Editing a minibinder against a Chitinophaga sigma factor

Our target is an RNA polymerase sigma-70 factor from Chitinophaga.

Target sequence: MSVRRTTEIGDTELFIGVQRSDMEAFSLLYHQYWHPLFSFANKLLRSYDDAQDIVQTVFLSIWERRDAIVIQQSIESYLHQAVRFQSLKKLESILSSPEQIDRIQEELLPAFNDILHRLQEQDLVKQLEKEISGLPPRTREIFLLSRQYKLSIAEIALKLGISEQTVKNQLHIALKALRHSIAVMLIIDLVTIP

Starting binder sequence: MSKKERKKKIKELKKDLKKIEKALDILENENDFKKVYDILFEVVRNSKHERVIKVTAIILDIAKEGGKPGIKNHVTRGLKALIKFLKRLIKELQ

A model of the two together, with the target as the first chain:
Amino acid sequence: MSVRRTTEIGDTELFIGVQRSDMEAFSLLYHQYWHPLFSFANKLLRSYDDAQDIVQTVFLSIWERRDAIVIQQSIESYLHQAVRFQSLKKLESILSSPEQIDRIQEELLPAFNDILHRLQEQDLVKQLEKEISGLPPRTREIFLLSRQYKLSIAEIALKLGISEQTVKNQLHIALKALRHSIAVMLIIDLVTIP
Amino acid sequence: MSKKERKKKIKELKKDLKKIEKALDILENENDFKKVYDILFEVVRNSKHERVIKVTAIILDIAKEGGKPGIKNHVTRGLKALIKFLKRLIKELQ
Repeated sequence: MSVRRTTEIGDTELFIGVQRSDMEAFSLLYHQYWHPLFSFANKLLRSYDDAQDIVQTVFLSIWERRDAIVIQQSIESYLHQAVRFQSLKKLESILSSPEQIDRIQEELLPAFNDILHRLQEQDLVKQLEKEISGLPPRTREIFLLSRQYKLSIAEIALKLGISEQTVKNQLHIALKALRHSIAVMLIIDLVTIP
Repeated sequence: MSKKERKKKIKELKKDLKKIEKALDILENENDFKKVYDILFEVVRNSKHERVIKVTAIILDIAKEGGKPGIKNHVTRGLKALIKFLKRLIKELQ
């Protein structure tokens, strides 16, 4: 069986081969699209591992569902839409998950104090101050130690005589309560830099 | 960037801008978070600009909790910031 050059084989022809369980057609489709799809997902998520997992999942789904997939426009459009959708769901998960709190902190921590000092949105500042003062006392204390005094989780745990897991749980409670104000701060950071 | 590529990018950004402005109008005048969510989801799916996608996805996550106290204000701030950003990008390409 001779190997056809991908630039001479149409995408529709490759996908028909995939639907007929042709492993070589699947391999050619994978190699043709892996890099552009990975690049798109990685640019959105800033995570090599997450972007790789998403692209792999999309291709596995295509293989598993190959008999059922109906292409309305092109396989390229289908692949990009699938990867974009999965990348969006992953971003949603990152913003909502306790296990992802450290990632949100790392993305926001360098900008947090700078944004507060430069903030031209008085209503956002007032809303954030109100939300912080409304936190339960222990939660507020731990949040301020992390953000104002820049103590690590280990340092806060040692200072307060509690477990690191308790500190993480309290930071999660604080960030969940402040989550939308923090998300707006991230938006401002993302749109301010050229 | 060629003159042709610049015109194409401006057209794509104006398409995104029009949709985001529509979402803000619906939020302010109809208070309809479902319509706002649907428009933002369409922008995330179709936009060619990575930073527009990221910002819109964050606004989308906030908007899905529409009806809760303070959410309208947060979504409004996000949409206005994105509109300002899109207008700046278009101006810089012209």

Every structure and binding outcome we discuss comes from computation, and none has been measured.

The first mutant carries Ile58→Met in the binder's helix 3 and Gly70→Asn in the following loop, and predicted binding is improved. Ile58 rests against the target's Ala183, Leu186 and Ile187. Methionine, longer and more flexible, keeps Ile187 and reaches target Phe85, while Asn70 only grazes the target. The binder shifts, and its His49 and Glu50 gain hydrogen bonds to target Gln72 and Tyr78. We cannot divide the credit, and both edits go forward in our running best, the incumbent.

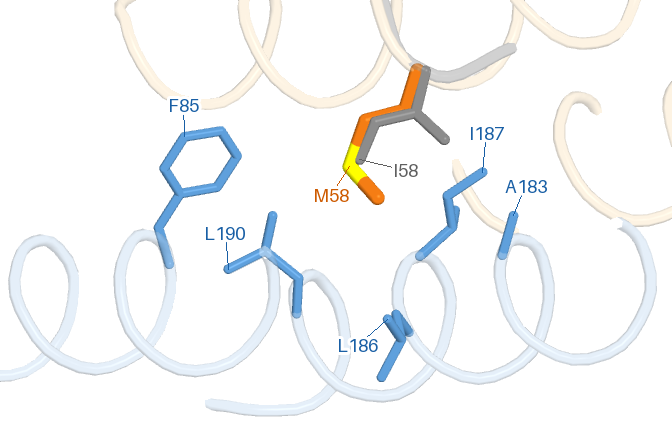
Ile58→Met, with the old binder laid onto the new pose, shows the old side chain in gray, the new in orange, and target Phe85, Ala183 and Ile187 among the blue residues. Throughout, dashed lines are the polar contacts of just the one model drawn; the text counts only contacts that most of the models share.

Next, Lys9→Ile in helix 1, together with the reversal Met58→Ile, is predicted to impair binding. Position 9 loses touch with target Gln72, Ile58 returns to its former neighbours, and the new hydrogen bonds disappear as the binder moves. This suggests that methionine supports the shifted pose, though Lys9 may matter too. We keep the incumbent.

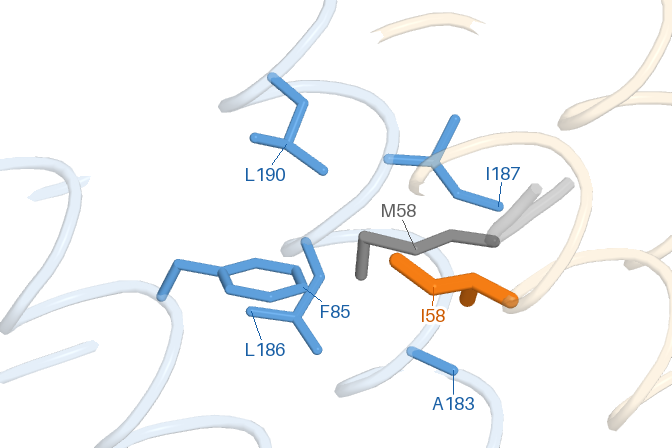
Met58→Ile is shown with target Phe85, Ala183, Leu186 and Ile187.

With Glu65→Leu in helix 3 and Ala81→Val in helix 4, predicted binding is greatly reduced. Glu65 forms a salt bridge with target Arg179 and a hydrogen bond with His180, and leucine can make neither. Valine adds bulk near target Ile188 and Val191. The mutant cannot be placed reliably on the target, so these possible causes are inferred from the incumbent.

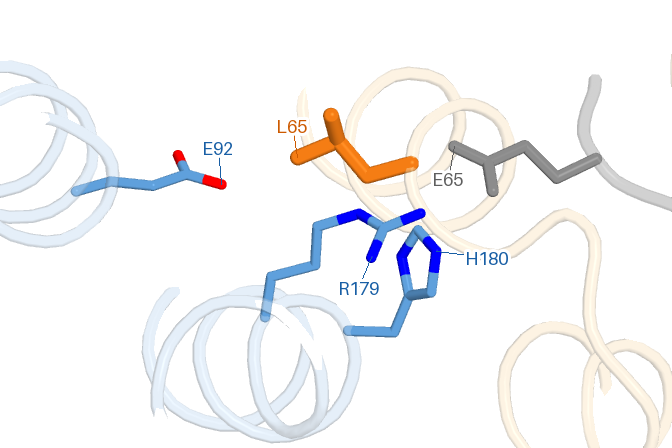
Glu65→Leu, laid onto the incumbent's pose, appears with target Arg179 and His180.

Two helix 4 edits, Asn73→His and Arg88→Leu, are predicted to be very harmful. Asn73 only brushes target Gln127, but Arg88 hydrogen-bonds to the backbone of target Val191. Leucine's side chain has no donor to offer, which may help explain why no dependable pose emerges.

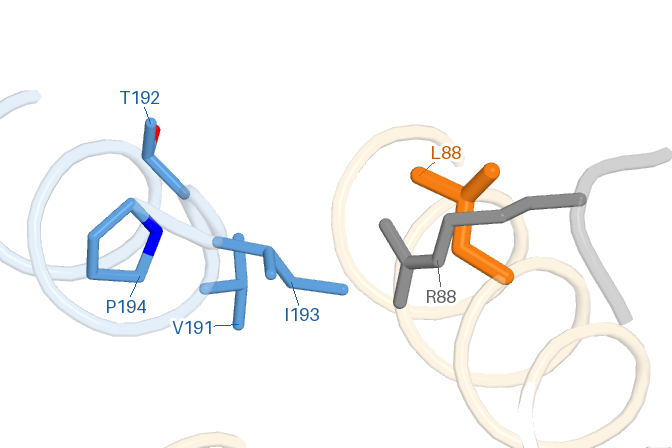
Arg88→Leu is drawn with target Val191 through Pro194.

The mutant with Arg51→Val and Glu65→Gln, both in helix 3, is expected to be a much weaker binder. Valine cannot replace Arg51's hydrogen bonds to target Gln81 and the backbone of Leu190 and Ile193. Glutamine keeps glutamate's shape but lacks the charge that pairs with target Arg179. The pose is uncertain, and either loss could be responsible.

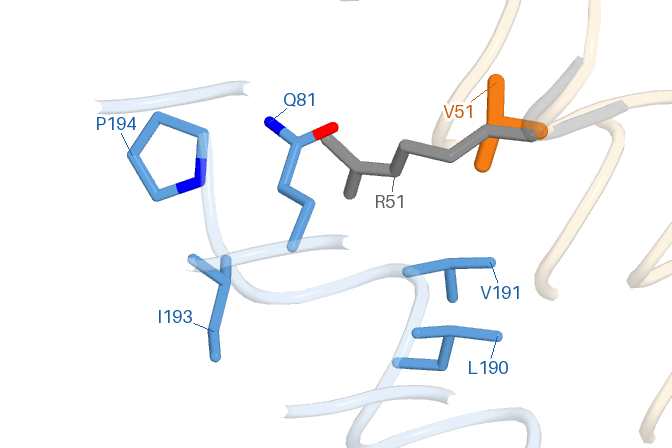
Arg51→Val, laid onto the incumbent's pose, appears with target Gln81, Leu190 and Ile193.

Back in helix 4, Phe85→Ala with Arg88→Lys is predicted to be strongly deleterious. Both original residues hold target Val191, one by packing and one through a backbone hydrogen bond. Alanine removes the ring, and lysine, though still positive, may not reproduce arginine's reach. We have no trustworthy pose in which to check.

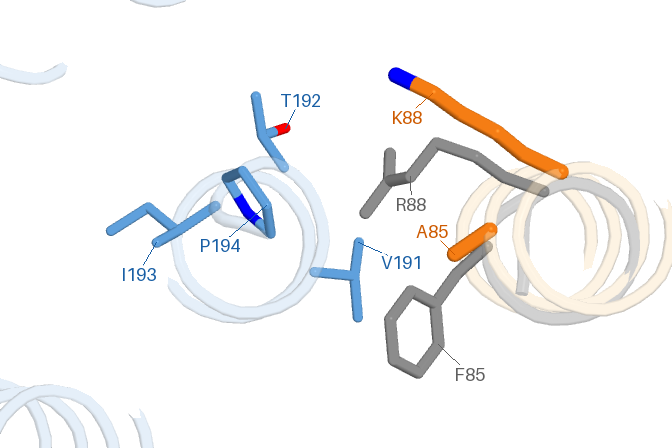
Phe85→Ala and Arg88→Lys, laid onto the incumbent's pose, appear with target Val191 through Pro194.

Now take Asn70→Thr in the loop, with His74→Asn and Gly78→Asp in helix 4: predicted binding is sharply reduced. His74 nestles among target Gln127, His180, Ser181 and Val184 and hydrogen-bonds to Glu131. The mutant's placement is unresolved, but asparagine probably underfills that site, and aspartate would bring a charge beside the target's nonpolar Val184 and Ile187.

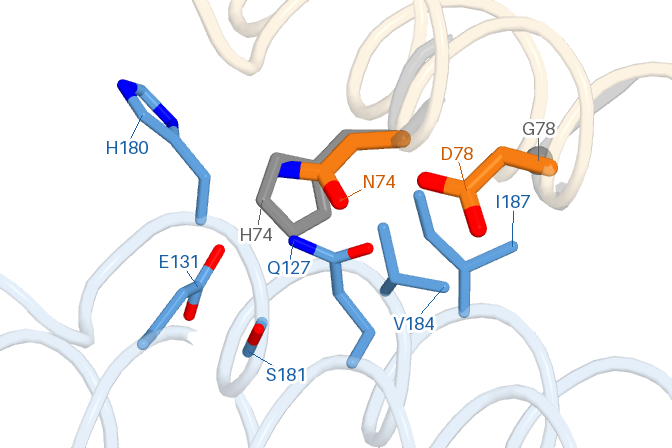
His74→Asn and Gly78→Asp, laid onto the incumbent's pose, appear with target Glu131, His180, Val184 and Ile187.

Combining Lys54→Ile in helix 3 with His74→Gln and Phe85→Arg is predicted to impair binding severely. Lys54 lies against the target's own Phe85, and without a reliable pose we cannot tell how isoleucine fares there. Losing the His74 ring and putting a charge beside target Val191 are both plausible costs.

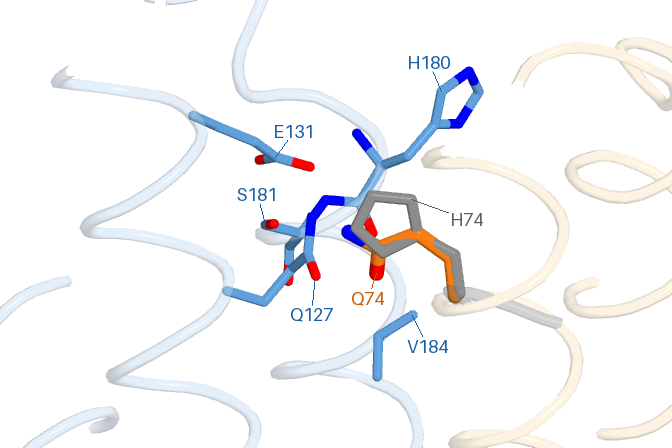
His74→Gln, laid onto the incumbent's pose, appears with target Gln127, Glu131 and His180.

Asn70→Asp, Gly78→Tyr and Phe85→Leu together are predicted to be very harmful. Again the complex is poorly defined. Tyrosine may be too large for the gap facing target Val184 and Ile187, aspartate may repel target Glu131, and leucine offers Val191 less surface than a ring does.

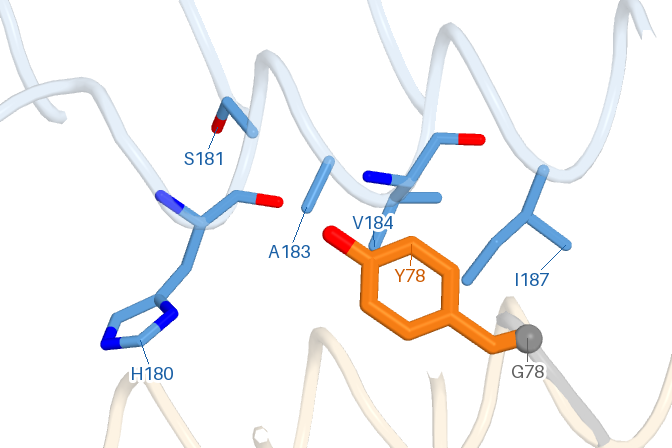
Gly78→Tyr, laid onto the incumbent's pose, appears with target His180, Val184 and Ile187.

The mutant carrying Lys54→Leu, plus Ile71→Val and Arg77→Ile in helix 4, is expected to be a stronger binder. Position 54 leaves target Phe85 for Phe40, Arg84 and Leu190, whose hydrocarbon surfaces plausibly suit leucine. Ile77 gives up arginine's hydrogen bond to the backbone of target Asp123 but still leans on Asp123 and Val184. Val71 makes only faint contact with target His180. Elsewhere, the binder's Met58 reaches target Leu88, and Asn73 hydrogen-bonds to target Gln127. All three edits enter the incumbent.

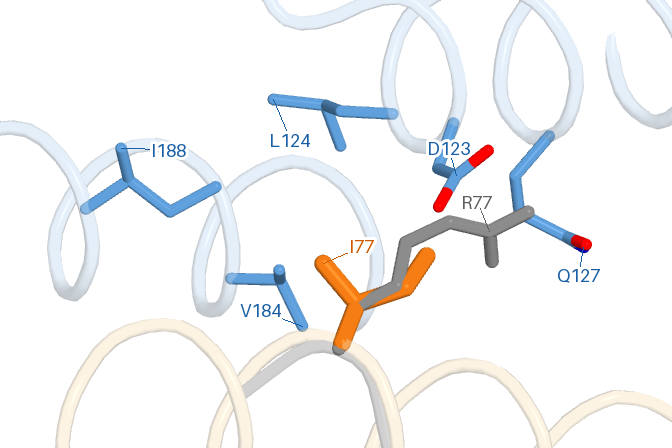
Arg77→Ile, with the old binder laid onto the new pose, appears with target Asp123, Leu124 and Val184.

With His74→Leu and Ile77→Asn, predicted binding is greatly reduced. Leucine cannot make histidine's hydrogen bonds to target Glu131 and Ser181, while asparagine would put a polar group against target Val184. No convincing pose is found, perhaps because polar and nonpolar groups have traded places.

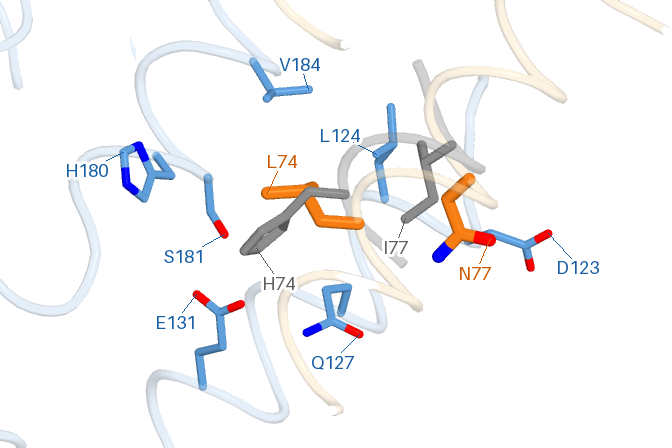
His74→Leu and Ile77→Asn are shown with target Asp123, Glu131, Ser181 and Val184.

The pair Arg51→Lys and Gly78→Ala is predicted to be beneficial. Lysine keeps the hydrogen bond to the backbone of target Leu190 but drops the one to Ile193. Where glycine hardly reaches target Val184 and Ile187, alanine sits against both, and the binder's Val44 and Glu50 gain contacts with target Gln73 and Glu76. A methyl group may fill a space too tight for aspartate or tyrosine, and alanine also favors a helix, though neither edit is tested alone. This becomes the incumbent.

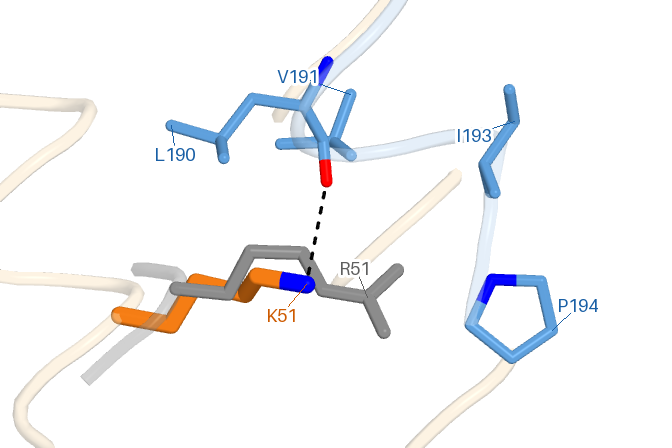
Arg51→Lys is drawn with target Leu190, Val191, Ile193 and Pro194.

Arg45→Met in helix 2, paired with Ala81→Glu, is predicted to be strongly deleterious. Position 45 trades hydrogen bonds with target Gln72 and Gln73 for packing against target Gln81. The binder's new Glu81 touches target Ile188 but sits near the negative Glu121. Lost bonds and charge repulsion could both contribute.

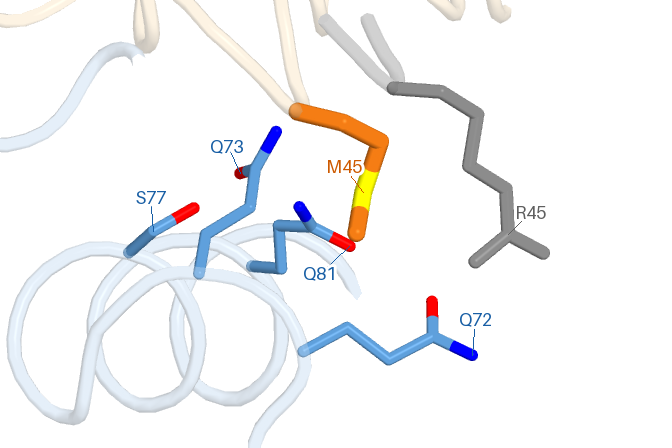
Arg45→Met is shown with target Gln72, Gln73, Ser77 and Gln81.

With Asn29→Lys in helix 1, and Lys51→Arg and Leu60→Lys in helix 3, predicted binding is essentially unchanged. Positions 29 and 60 make no lasting target contact before or after. Arg51 adds hydrogen bonds to the backbone of target Ile193 and Pro194 but approaches the positive Arg84, and the binder's backbone bonds to target Gln73 are lost. Gains and losses may cancel, and the incumbent stays.

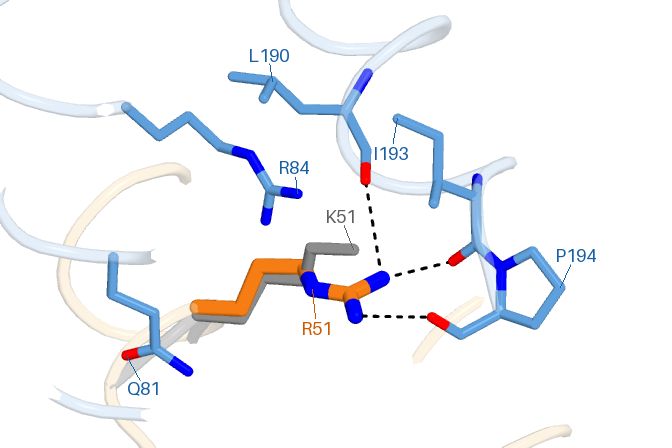
Lys51→Arg, with the old binder laid onto the new pose, appears with target Arg84, Leu190, Ile193 and Pro194.

Lys51→Arg returns with Glu65→Ile, and the combination is predicted to impair binding severely. Arg51 again bonds to the backbone of target Ile193 and Pro194. Ile65 lies against target Leu88 and Glu92, abandoning Arg179 and His180. Since arginine is tolerated in the previous mutant, suspicion falls on position 65, in keeping with the leucine and glutamine mutants there.

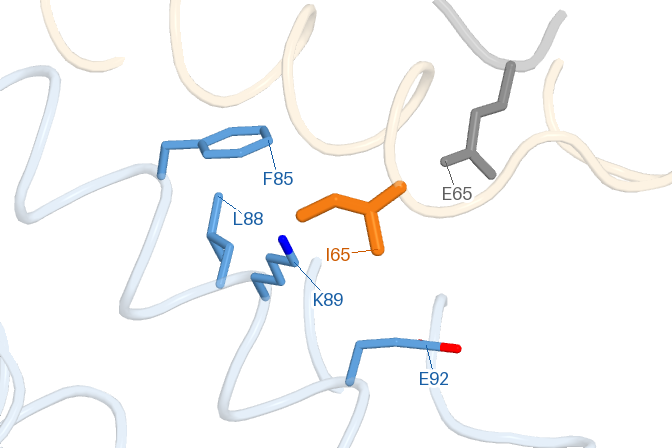
Glu65→Ile, with the old binder laid onto the new pose, appears with target Leu88 and Glu92.

His74→Gln with Arg88→Asn is expected to give a much weaker binder. Glutamine retains target Ser181 and Val184 but loses Gln127, Glu131 and His180. Asn88 no longer holds the backbone of target Val191, presumably because it is too short. The binder shifts, and its bonds to target Gln73 go as well.

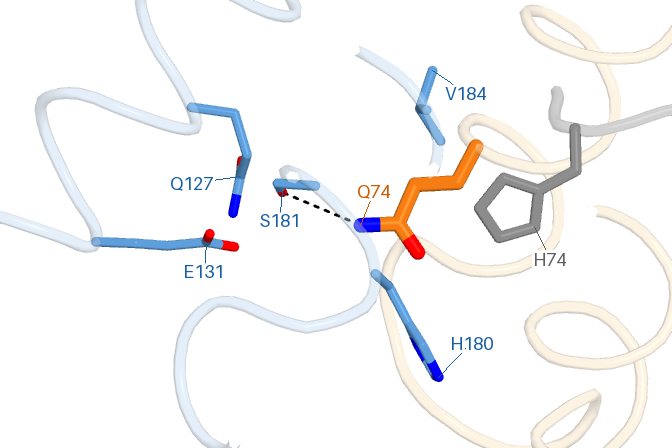
His74→Gln is drawn with target Gln127, Glu131, His180, Ser181 and Val184.

For Val55→Ala in helix 3, Gly66→Ala in the loop and Ala81→Gln, predicted binding is reduced. Val55 presses against target Val191, which alanine only skims, and position 66 has no steady contact either way. The binder's Gln81 hydrogen-bonds to target Glu121 and touches Ile188, but this apparently fails to offset the thinner packing and lost contacts with target Gln73 and Glu76.

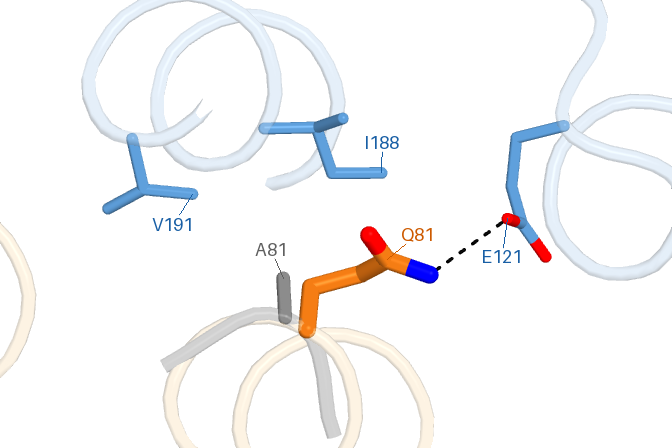
Ala81→Gln is shown with target Glu121, Ile188 and Val191.

Val55→Met with Asn73→His is predicted to be very harmful. Methionine may crowd the spot beside target Val191, and histidine may disrupt Asn73's hydrogen bond to target Gln127. The pose is too uncertain to tell which.

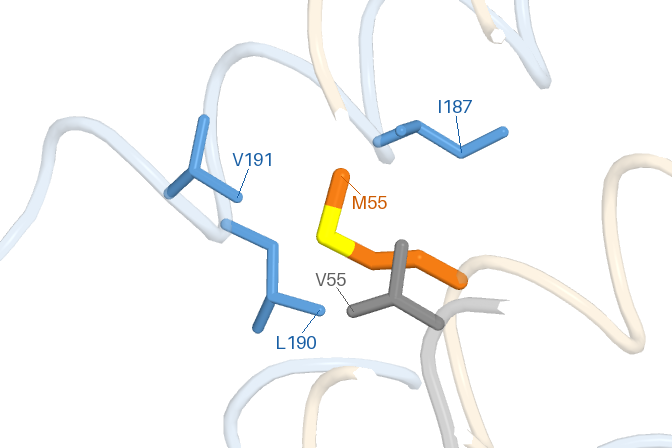
Val55→Met is drawn with target Ile187, Leu190 and Val191.

Our best design is therefore the incumbent carrying Arg51→Lys, Lys54→Leu, Ile58→Met, Gly70→Asn, Ile71→Val, Arg77→Ile and Gly78→Ala. Its interface is modelled with confidence, and it is expected to be a far stronger binder than the starting design.

Final binder sequence: MSKKERKKKIKELKKDLKKIEKALDILENENDFKKVYDILFEVVRNSKHEKVILVTAMILDIAKEGGKPNVKNHVTIALKALIKFLKRLIKELQ

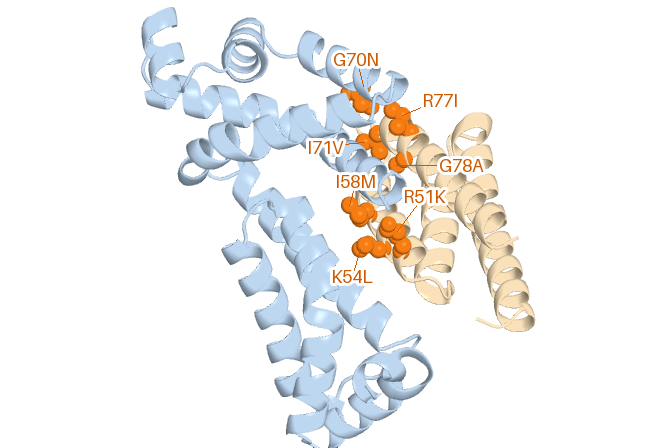
The final complex has the target in pale blue, the binder in pale orange, and side chains that differ from the start as orange spheres.

So what does this target want? The predictions favor a nonpolar face on the binder's helices 3 and 4. Leu54 meets target Phe40 and Arg84, Met58 lies among Leu88, Ile187 and Leu190, and the binder's Val55 and Phe85 cover target Val191. Ile77 and a small Ala78 rest against target Val184.

They also favor specific polar partners: glutamate at 65 for target Arg179 and His180, histidine at 74 for Glu131 and Ser181, asparagines at 70 and 73 for Gln127, and arginines at 45 and 88 for Gln72 and the Val191 backbone. Position 51 appears to accept either lysine or arginine.

Because the edits come in groups, these individual preferences remain inferences. With that caution, the predictions argue against replacing the binder's Glu65, His74, Phe85 or Arg88, resizing Val55, going beyond alanine at 78 or 81, or placing a negative charge beside the target's Glu121.